Researcher: The surface to be covered is a patch of β-strands and neighbouring loops on the S1 motif domain of polyribonucleotide nucleotidyltransferase from Nitratidesulfovibrio vulgaris. The binder is an antibody Fv, numbered sequentially along each chain.

Target: GKNYTGKVRKVLEIGAIVEILPNLEALVHISQLDTNRVEQASDVARLGEDMVVKVIEINGDRIRASRKAVLLEEQ

Starting VH and VL: VH: QVQLVQSGAEVKKPGASVKVSCKASGYQIKYTSINWMRQAPGQGLEWMGWILAILDKTTYADKFQGRVTFTLDTSISTAYMELSRLRSDDTAVYYCARNRLADGAIDYWGQGTLVTVSS VL: DVVMTQSPLSLPVTLGQPASISCRSSQSLYDSDDGDILHWYLQKPGQSPQLLIYLAGFRESGVPDRFSGSGSGTDFTLKISRVEAEDVGVYYCMQGYQGVTTFGQGTKLEIK

The predicted pose of the binder on its target:
């Protein structure tokens, strides 16, 4: 539930992999990259850039995060 | 870079316990899950479970529930697997391995530790 | 529990020819947020396993482009377009759906 300033490490068709702490990566699914619909993850996520994300789910051994949730808080 | 180095081979008698160590370097071990697998001679890989310190969570495969314990000492970047009440069919190479939390893939494996259980 | 079934279990191949390994799960591995949580590994003789393909179709860095993965849901395939001598070993699929991991039985690839 916390916000992290992470660094984009991979851009995939399904979303972006963002390193939120050293060697702790989370998936930001394409539906969670922006408040508007995103057609390609590369439109809003670039390798090596910072991204503020909120951890929204820990599912077993996987962590998911949302940029959309951060943007909605700023409204 | 990232490296997982395991303790050396062990020979045990049935009924004993074994504790295998796995020292991580090149990253902070508390921020990833450590999986434990084993591979009996000539056999396939078998998952034993995982530990993730940042979430204070441990999951054991059903087969090993009650016999295996995973622990982590973050001050020395070392994970441990202890298997009790050893039987001859526990003879195997035991692996620790790092899990990527974003996709669940295991990207770095230790070198393996042979545990031989014989009477 | 998810059961992973590989076929074939033994795969003799002539150098330079294609190879294909199948992995079937007892239930869908698809997650609407993560995709297909299925990974492929190669264990060369005397070595620890190494990651080849993650999330069904994405090639790990440093893995030759002759390796590709495909499939979704319950049926997955690893293909090698042109087998080389260094490809010898045992191939495993691995599922990670819902935090529990299961490996296939392994497919031993040999040069005939």
């Amino acid at each position: 539930g916390k916000n992290y300033t992470g660094k984009v490490r991979k851009v995939l068709e399904i979303g972006a992999i963002v390193e939120i702490l050293p060697n702790l990566e989370a998936l930001v699914h394409i539906s969670q990259l922006d408040t508007n619909r995103v057609e390609q993850a590369s439109d809003v996520a670039r390798l090596g850039e910072d991204m503020v994300v909120k951890v929204i789910e820990i599912n077993g051994d996987r962590i998911r995060a949302s940029r959309k949730a951060v943007l909605l808080e700023e409204q | 870079q990232v490296q997982l180095v395991q303790s050396g081979a062990e020979v045990k008698k049935p009924g004993a316990s074994v504790k295998v160590s796995c020292k991580a370097s090149g990253y902070q071990i508390k921020y990833t899950s450590i999986n434990w697998m084993r591979q009996a001679p000539g056999q396939g890989l078998e998952w034993m479970g995982w530990i993730l310190a940042i979430l204070d969570k441990t999951t054991y495969a059903d087969k090993f529930q009650g016999r295996v314990t995973f622990t982590l000492d973050t001050s020395i970047s070392t994970a441990y697997m202890e298997l009790s009440r050893l039987r001859s069919d526990d003879t195997a190479v035991y692996y620790c391995a790092r899990n990527r939390l974003a996709d669940g893939a295991i990207d770095y494996w230790g070198q393996g530790t042979l545990v031989t259980v014989s009477s | 529990d998810v059961v992973m079934t590989q076929s074939p279990l033994s795969l003799p191949v002539t150098l330079g020819q294609p190879a294909s390994i199948s992995c079937r799960s007892s239930q869908s591995l698809y997650d609407s947020d993560d995709g297909d949580i299925l990974h492929w590994y190669l264990q060369k003789p005397g070595q620890s396993p190494q990651l080849l393909i993650y999330l069904a179709g994405f090639r790990e860095s440093g893995v030759p482009d002759r390796f590709s993965g495909s499939g979704s849901g319950t049926d997955f395939t690893l293909k090698i377009s042109r087998v080389e001598a260094e490809d010898v070993g045992v191939y495993y699929c691995m599922q990670g759906y819902q935090g529990v991991t299961t490996f296939g039985q392994g497919t031993k690839l040999e040069i005939k």

Modeller: Every structure and outcome here is a prediction, with no measurement behind it. Each design is compared with the reference, the best design so far.

Researcher: What does VH Arg100Lys do?

Modeller: The starting Fv has no reliable placement on the target, so the contacts of this CDR-H3 arginine are unknown. Predicted affinity is lower with lysine, and arginine stays. The placement remains uncertain, offering no explanation.

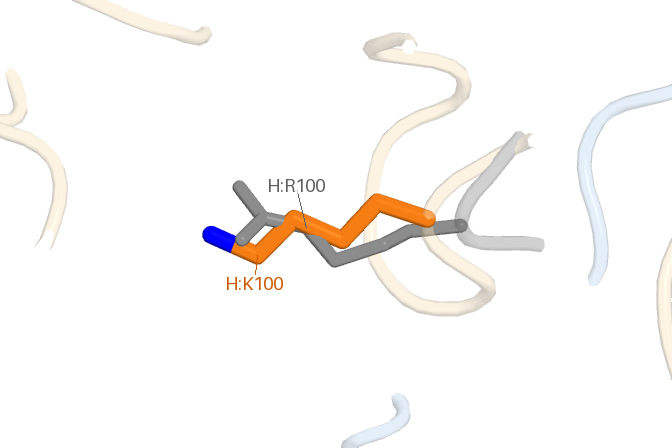
VH Arg100Lys, with the old binder overlaid on the new pose, the old side chain gray and the new orange; target residues, blue in close-ups, are too distant to appear. Each close-up shows one of several predicted models, with close polar atoms joined by dashes; the text goes by what most predictions agree on, which may be fewer bonds.

Researcher: And next door, VH Leu101Ser?

Modeller: The leucine's partners are likewise unknown. This mutation is predicted to improve binding and gives a new reference. Serine hydrogen-bonds to the backbone of target Glu25, rests against Ile63 and pairs with it backbone to backbone. A small polar residue probably lets CDR-H3 approach these strands closely.

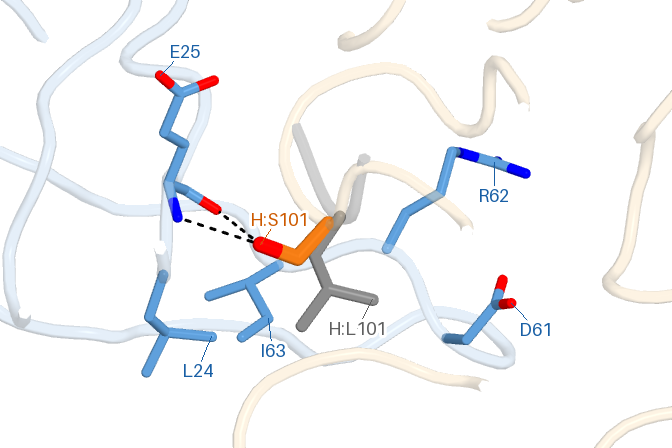
VH Leu101Ser among target Leu24, Glu25, Asp61, Arg62 and Ile63.

Researcher: What about VL Asp33Glu in CDR-L1?

Modeller: Aspartate lies against target Arg64 in a salt bridge, near the like charge of Glu57. Predicted affinity is about the same, so the reference stands. Glutamate contacts target His29 and Arg64 with neither the bridge nor the repulsion, changes that may cancel.

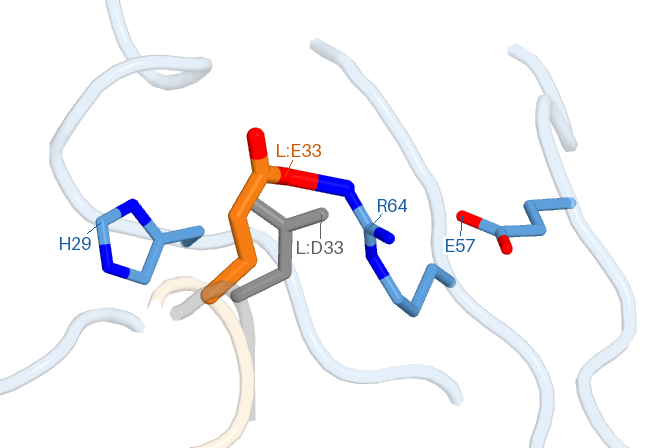
VL Asp33Glu near target His29, Glu57 and Arg64.

Researcher: How does VL Tyr97Phe fare?

Modeller: This CDR-L3 tyrosine has no consistent target contact. Removing its hydroxyl leaves predicted binding essentially unchanged, and the design is set aside. Phenylalanine grazes target Arg62. VL Asp31 gains a salt bridge to target Arg64 while VL Glu60 loses one to Lys10, possibly an even trade.

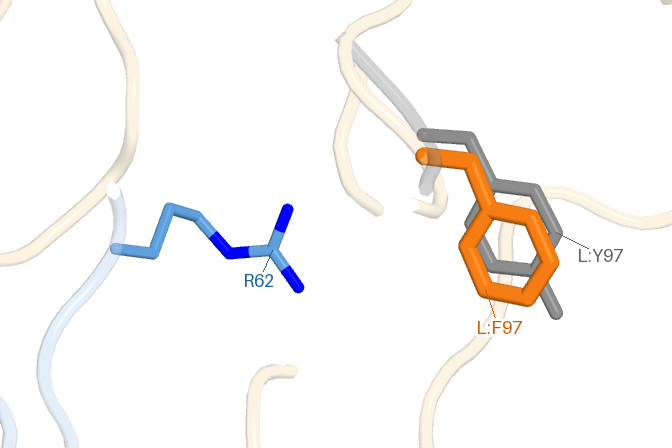
VL Tyr97Phe beside target Arg62.

Researcher: What of VH Tyr31His + VH Ala102Ser + VH Asp103Ser + VL Tyr97Phe?

Modeller: In CDR-H1, Tyr31 rests on target Leu21 and Leu24. In CDR-H3, Ala102 sits against target Ile17, Glu25 and Ala26, pairing backbones with Glu25, while Asp103 skims target Ile17 and Arg62. VL Tyr97 has no regular partner. Predicted affinity is higher, and all four mutations carry forward.

VH His31 hydrogen-bonds to the backbone of target Pro22, and VH Ser102 keeps alanine's contacts while adding a hydrogen bond to Glu25. VH Ser103 and VL Phe97 only brush Arg62. Elsewhere, VH Arg100 escapes repulsion from target Lys10, though VH Arg98 and VL Glu60 lose polar contacts. The new hydrogen bonds may help, but no mutation can be credited individually.

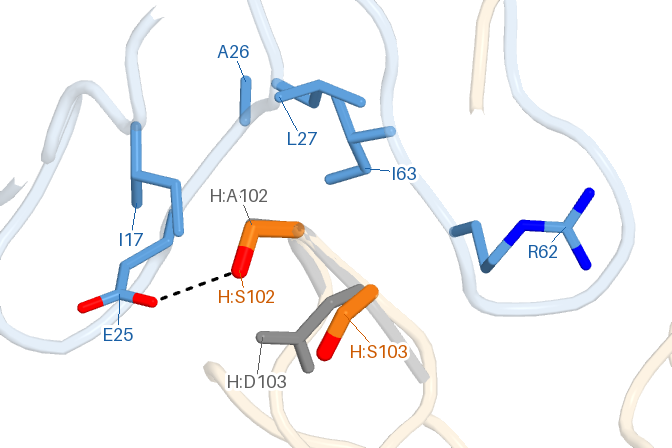
VH Ala102Ser + VH Asp103Ser with target Ile17, Glu25, Ala26 and Arg62.

Researcher: What happens with VL Phe58Tyr in CDR-L2?

Modeller: Phenylalanine covers target Leu12 and Ile14. Predicted affinity hardly moves, and the reference is kept. Tyrosine covers the same pair, suggesting that either ring suits this hydrophobic spot, although some contacts elsewhere drop away.

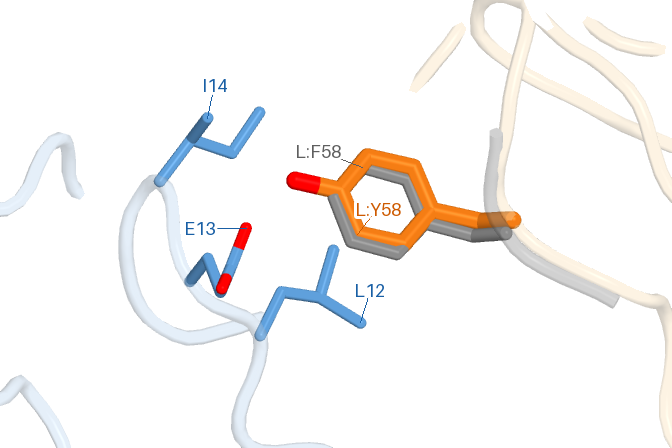
VL Phe58Tyr beside target Leu12, Glu13 and Ile14.

Researcher: And VH Leu52Phe in CDR-H2?

Modeller: Leucine leans on target Asp61. Predicted affinity is much higher, making this the reference. Phenylalanine reaches target Leu24 as well as Asp61, and VH Ile54 also settles on Leu24. VH Arg98 gains a hydrogen bond to target Asn23, and VL Asp31 a salt bridge to Arg62. The broader ring plausibly fills space that leucine leaves open.

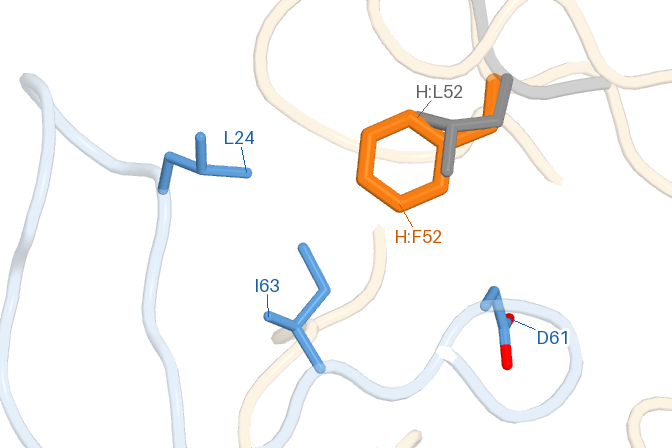
VH Leu52Phe with target Leu24, Asp61 and Ile63.

Researcher: What does VL Phe97Leu change?

Modeller: The ring makes only glancing contact with target Arg62. Predicted binding is much the same, so phenylalanine remains. Leucine is equally peripheral, which may explain the tolerance, though VH Ser33 loses a hydrogen bond to target Asp61.

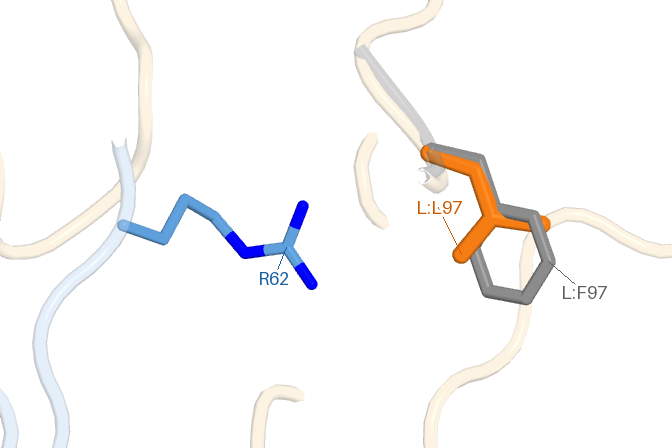
VL Phe97Leu next to target Arg62.

Researcher: How does VL Asp33Glu behave on this reference?

Modeller: Aspartate still bridges to target Arg64 near Glu57. There is no appreciable change in predicted affinity, and the mutation is not kept. Glutamate holds the bridge here and reaches target His29, but VL Asp31 loses its bridge to Arg62, perhaps offsetting any gain.

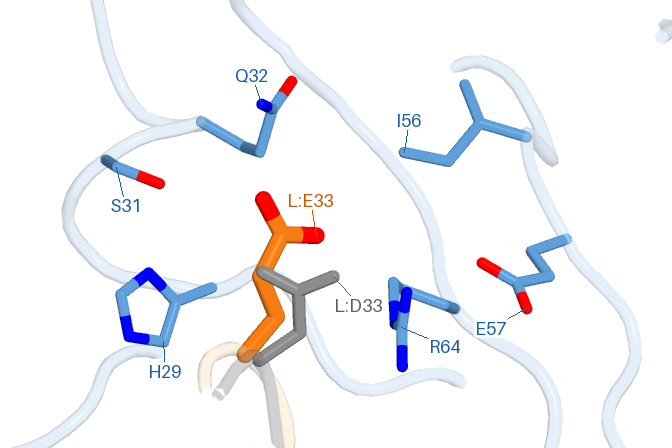
VL Asp33Glu among target His29, Ser31, Gln32, Glu57 and Arg64.

Researcher: What about VH His31Trp + VH Gly104Ile + VL Tyr54Arg + VL Phe58Tyr?

Modeller: VH His31 bonds to the backbone of target Pro22, and VH Gly104 in CDR-H3 just reaches Arg62. The framework residue VL Tyr54 skims target Lys10, Leu12 and Ile17, while VL Phe58 covers Leu12 and Ile14. The set is predicted to impair binding severely and is dropped.

The Fv can no longer be placed reliably. Added bulk in VH, or arginine near target Lys10, could be responsible. VL Phe58Tyr, neutral alone earlier, is less suspect.

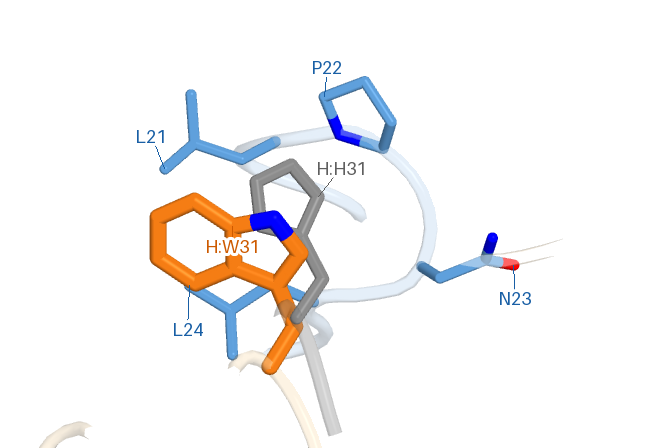
VH His31Trp with target Leu21, Pro22, Asn23 and Leu24.

Researcher: And VH Ser102Phe?

Modeller: Serine nestles against target Ile17, Glu25 and Ala26, hydrogen-bonding to Glu25. Predicted affinity is lower, so serine stays. Phenylalanine keeps the packing and backbone pairing and reaches target Leu27, while VH Arg100 gains a salt bridge to Glu25. However, serine's additional hydrogen bond disappears. That loss, or crowding, may outweigh the added contacts.

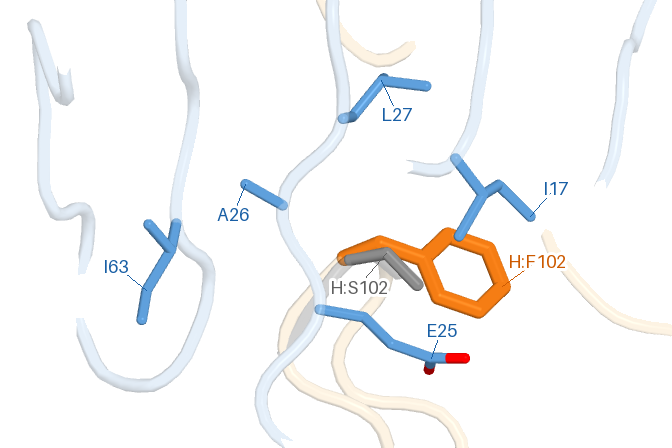
VH Ser102Phe among target Ile17, Glu25, Ala26, Leu27 and Ile63.

Researcher: What comes of VH Gln28Ile + VL Asp33Glu + VL Phe58Tyr + VL Thr101His?

Modeller: VH Gln28 in CDR-H1 and VL Thr101 in CDR-L3 lack stable target contacts. VL Asp33 bridges to target Arg64 near Glu57, and VL Phe58 lies on Leu12 and Ile14. Together the mutations are predicted to improve binding, and all enter the reference.

VH Ile28 rests on target Pro22, with its backbone bonding to Asn23, and VL His101 hydrogen-bonds to target Asp61. VL Glu33 keeps the bridge and touches target His29, while VL Tyr58 adds a bond to the backbone of Ile14. VL Tyr54 also bonds to target Lys10, though some polar contacts elsewhere are lost. Since VL Asp33Glu and VL Phe58Tyr are neutral alone in earlier designs, the newly engaged positions may matter more, but neither is isolated.

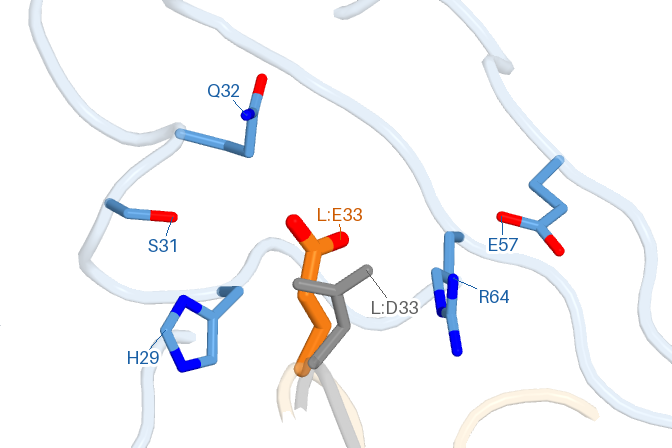
VL Asp33Glu with target His29, Ser31, Gln32, Glu57 and Arg64.

Researcher: How about VH His31Leu + VL Asp34Ile + VL Ile37Gln + VL Tyr54Ala?

Modeller: VH His31 touches target Leu21 and Asn23 and bonds to Pro22. In CDR-L1, Asp34 forms salt bridges with target Arg62 and Arg64, and VL Ile37 lies against Arg62. VL Tyr54 bonds to target Lys10. Predicted affinity is far lower, and the reference holds.

VH Leu31 keeps only faint contacts, and VL Ala54 has no lasting ones. VL Ile34 meets target Leu27 and both arginines but cannot pair with their charges. VL Gln37 adds a hydrogen bond to Arg62, apparently too little to replace the lost polar interactions, though the blame cannot be apportioned.

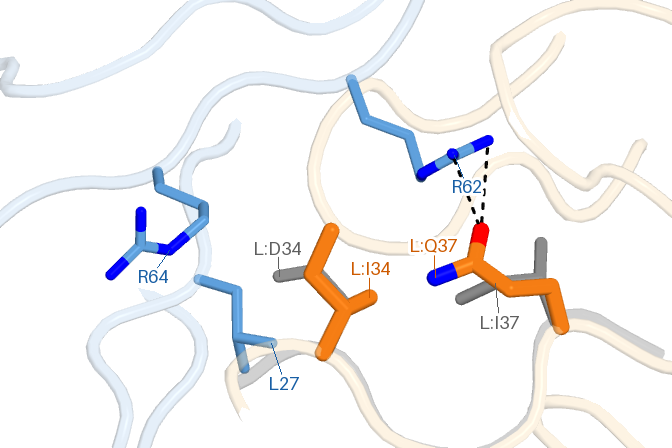
VL Asp34Ile + VL Ile37Gln beside target Leu27, Arg62 and Arg64.

Researcher: And VH Phe52Arg + VH Asn99Tyr + VL Ile37Asn + VL Phe97His?

Modeller: VH Phe52 spans target Leu24 and Asp61, and VH Asn99 in CDR-H3 hydrogen-bonds to Asp61. VL Ile37 contacts target Arg62, which VL Phe97 grazes. This combination is predicted to impair binding greatly and is discarded.

VH Arg52 and VH Tyr99 lie against Asp61, without the old Leu24 contact or Asp61 hydrogen bond. VH Tyr99 and VL Asn37 bond to Arg62, and VL His97 disengages. The Fv shifts, and VH Ile28 loses target Pro22 and Asn23. Losing the VH Phe52 ring probably contributes, though its share is unknown.

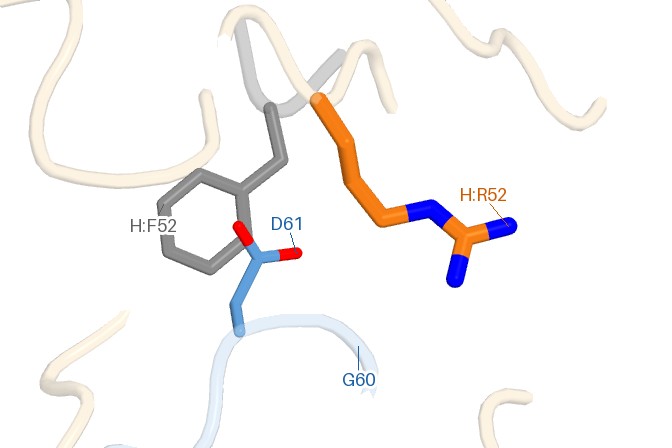
VH Phe52Arg near target Gly60 and Asp61, with the old binder overlaid on the new pose.

Researcher: What does VH Leu55Glu + VH Ser102Lys + VL Gly35His + VL Tyr54Gln do?

Modeller: VH Leu55 in CDR-H2 rests on target Ile58, and VH Ser102 fits against Ile17, Glu25 and Ala26. VL Gly35 in CDR-L1 brushes target Ile14, and VL Tyr54 bonds to Lys10. With predicted affinity much lower, none is kept. No dependable placement emerges, so contacts cannot explain the result. A charge facing target Ile58 and a long side chain at VH position 102 are plausible causes.

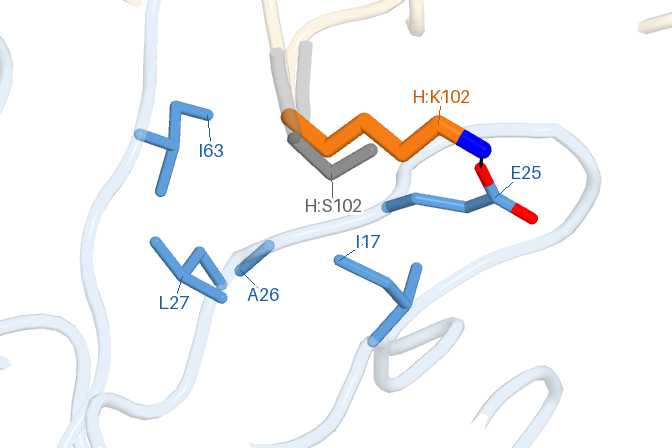
VH Ser102Lys with target Ile17, Glu25, Ala26, Leu27 and Ile63.

Researcher: Which design is best overall?

Modeller: The one carrying Gln28Ile + Tyr31His + Leu52Phe + Leu101Ser + Ala102Ser + Asp103Ser in VH and Asp33Glu + Phe58Tyr + Tyr97Phe + Thr101His in VL. Its predicted affinity is far higher than the starting Fv's, and its interface is modelled with confidence.

Final VH and VL: VH: QVQLVQSGAEVKKPGASVKVSCKASGYIIKHTSINWMRQAPGQGLEWMGWIFAILDKTTYADKFQGRVTFTLDTSISTAYMELSRLRSDDTAVYYCARNRSSSGAIDYWGQGTLVTVSS VL: DVVMTQSPLSLPVTLGQPASISCRSSQSLYDSEDGDILHWYLQKPGQSPQLLIYLAGYRESGVPDRFSGSGSGTDFTLKISRVEAEDVGVYYCMQGFQGVHTFGQGTKLEIK

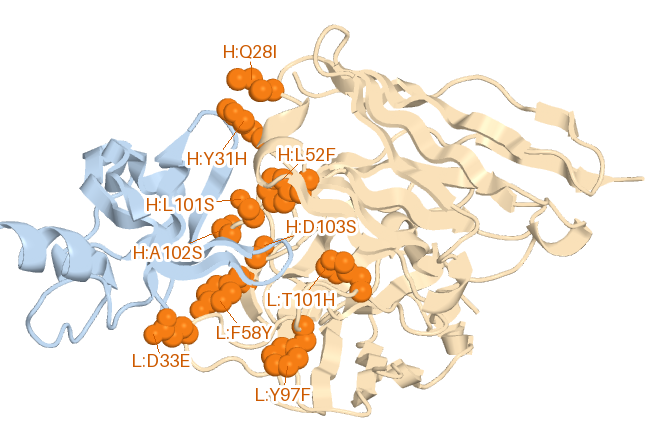
The whole final complex, with the target pale blue, the binder pale orange and side chains that differ from the start as orange spheres.

Researcher: What does this target want from a binder?

Modeller: The predictions favor small residues at VH positions 101 and 102, here serines, whose backbones pair with target Ile63 and Glu25, and an aromatic ring at VH position 52 spanning target Leu24 and Asp61. VH Ser101 and VH Phe52 have the clearest support, each from a single mutation.

Less directly, they favor acidic CDR-L1 residues, notably VL Asp34, facing target Arg62 and Arg64, and hydrogen-bond partners for Asp61 and Lys10. Around these, VH Ile28 and VH His31 hold the target's Pro22 loop, VH Leu55 covers Ile58, and either phenylalanine or tyrosine at VL position 58 covers Leu12 and Ile14. They disfavor bulk at VH position 102 and combinations that strip away salt bridges or put charges on the hydrophobic contacts.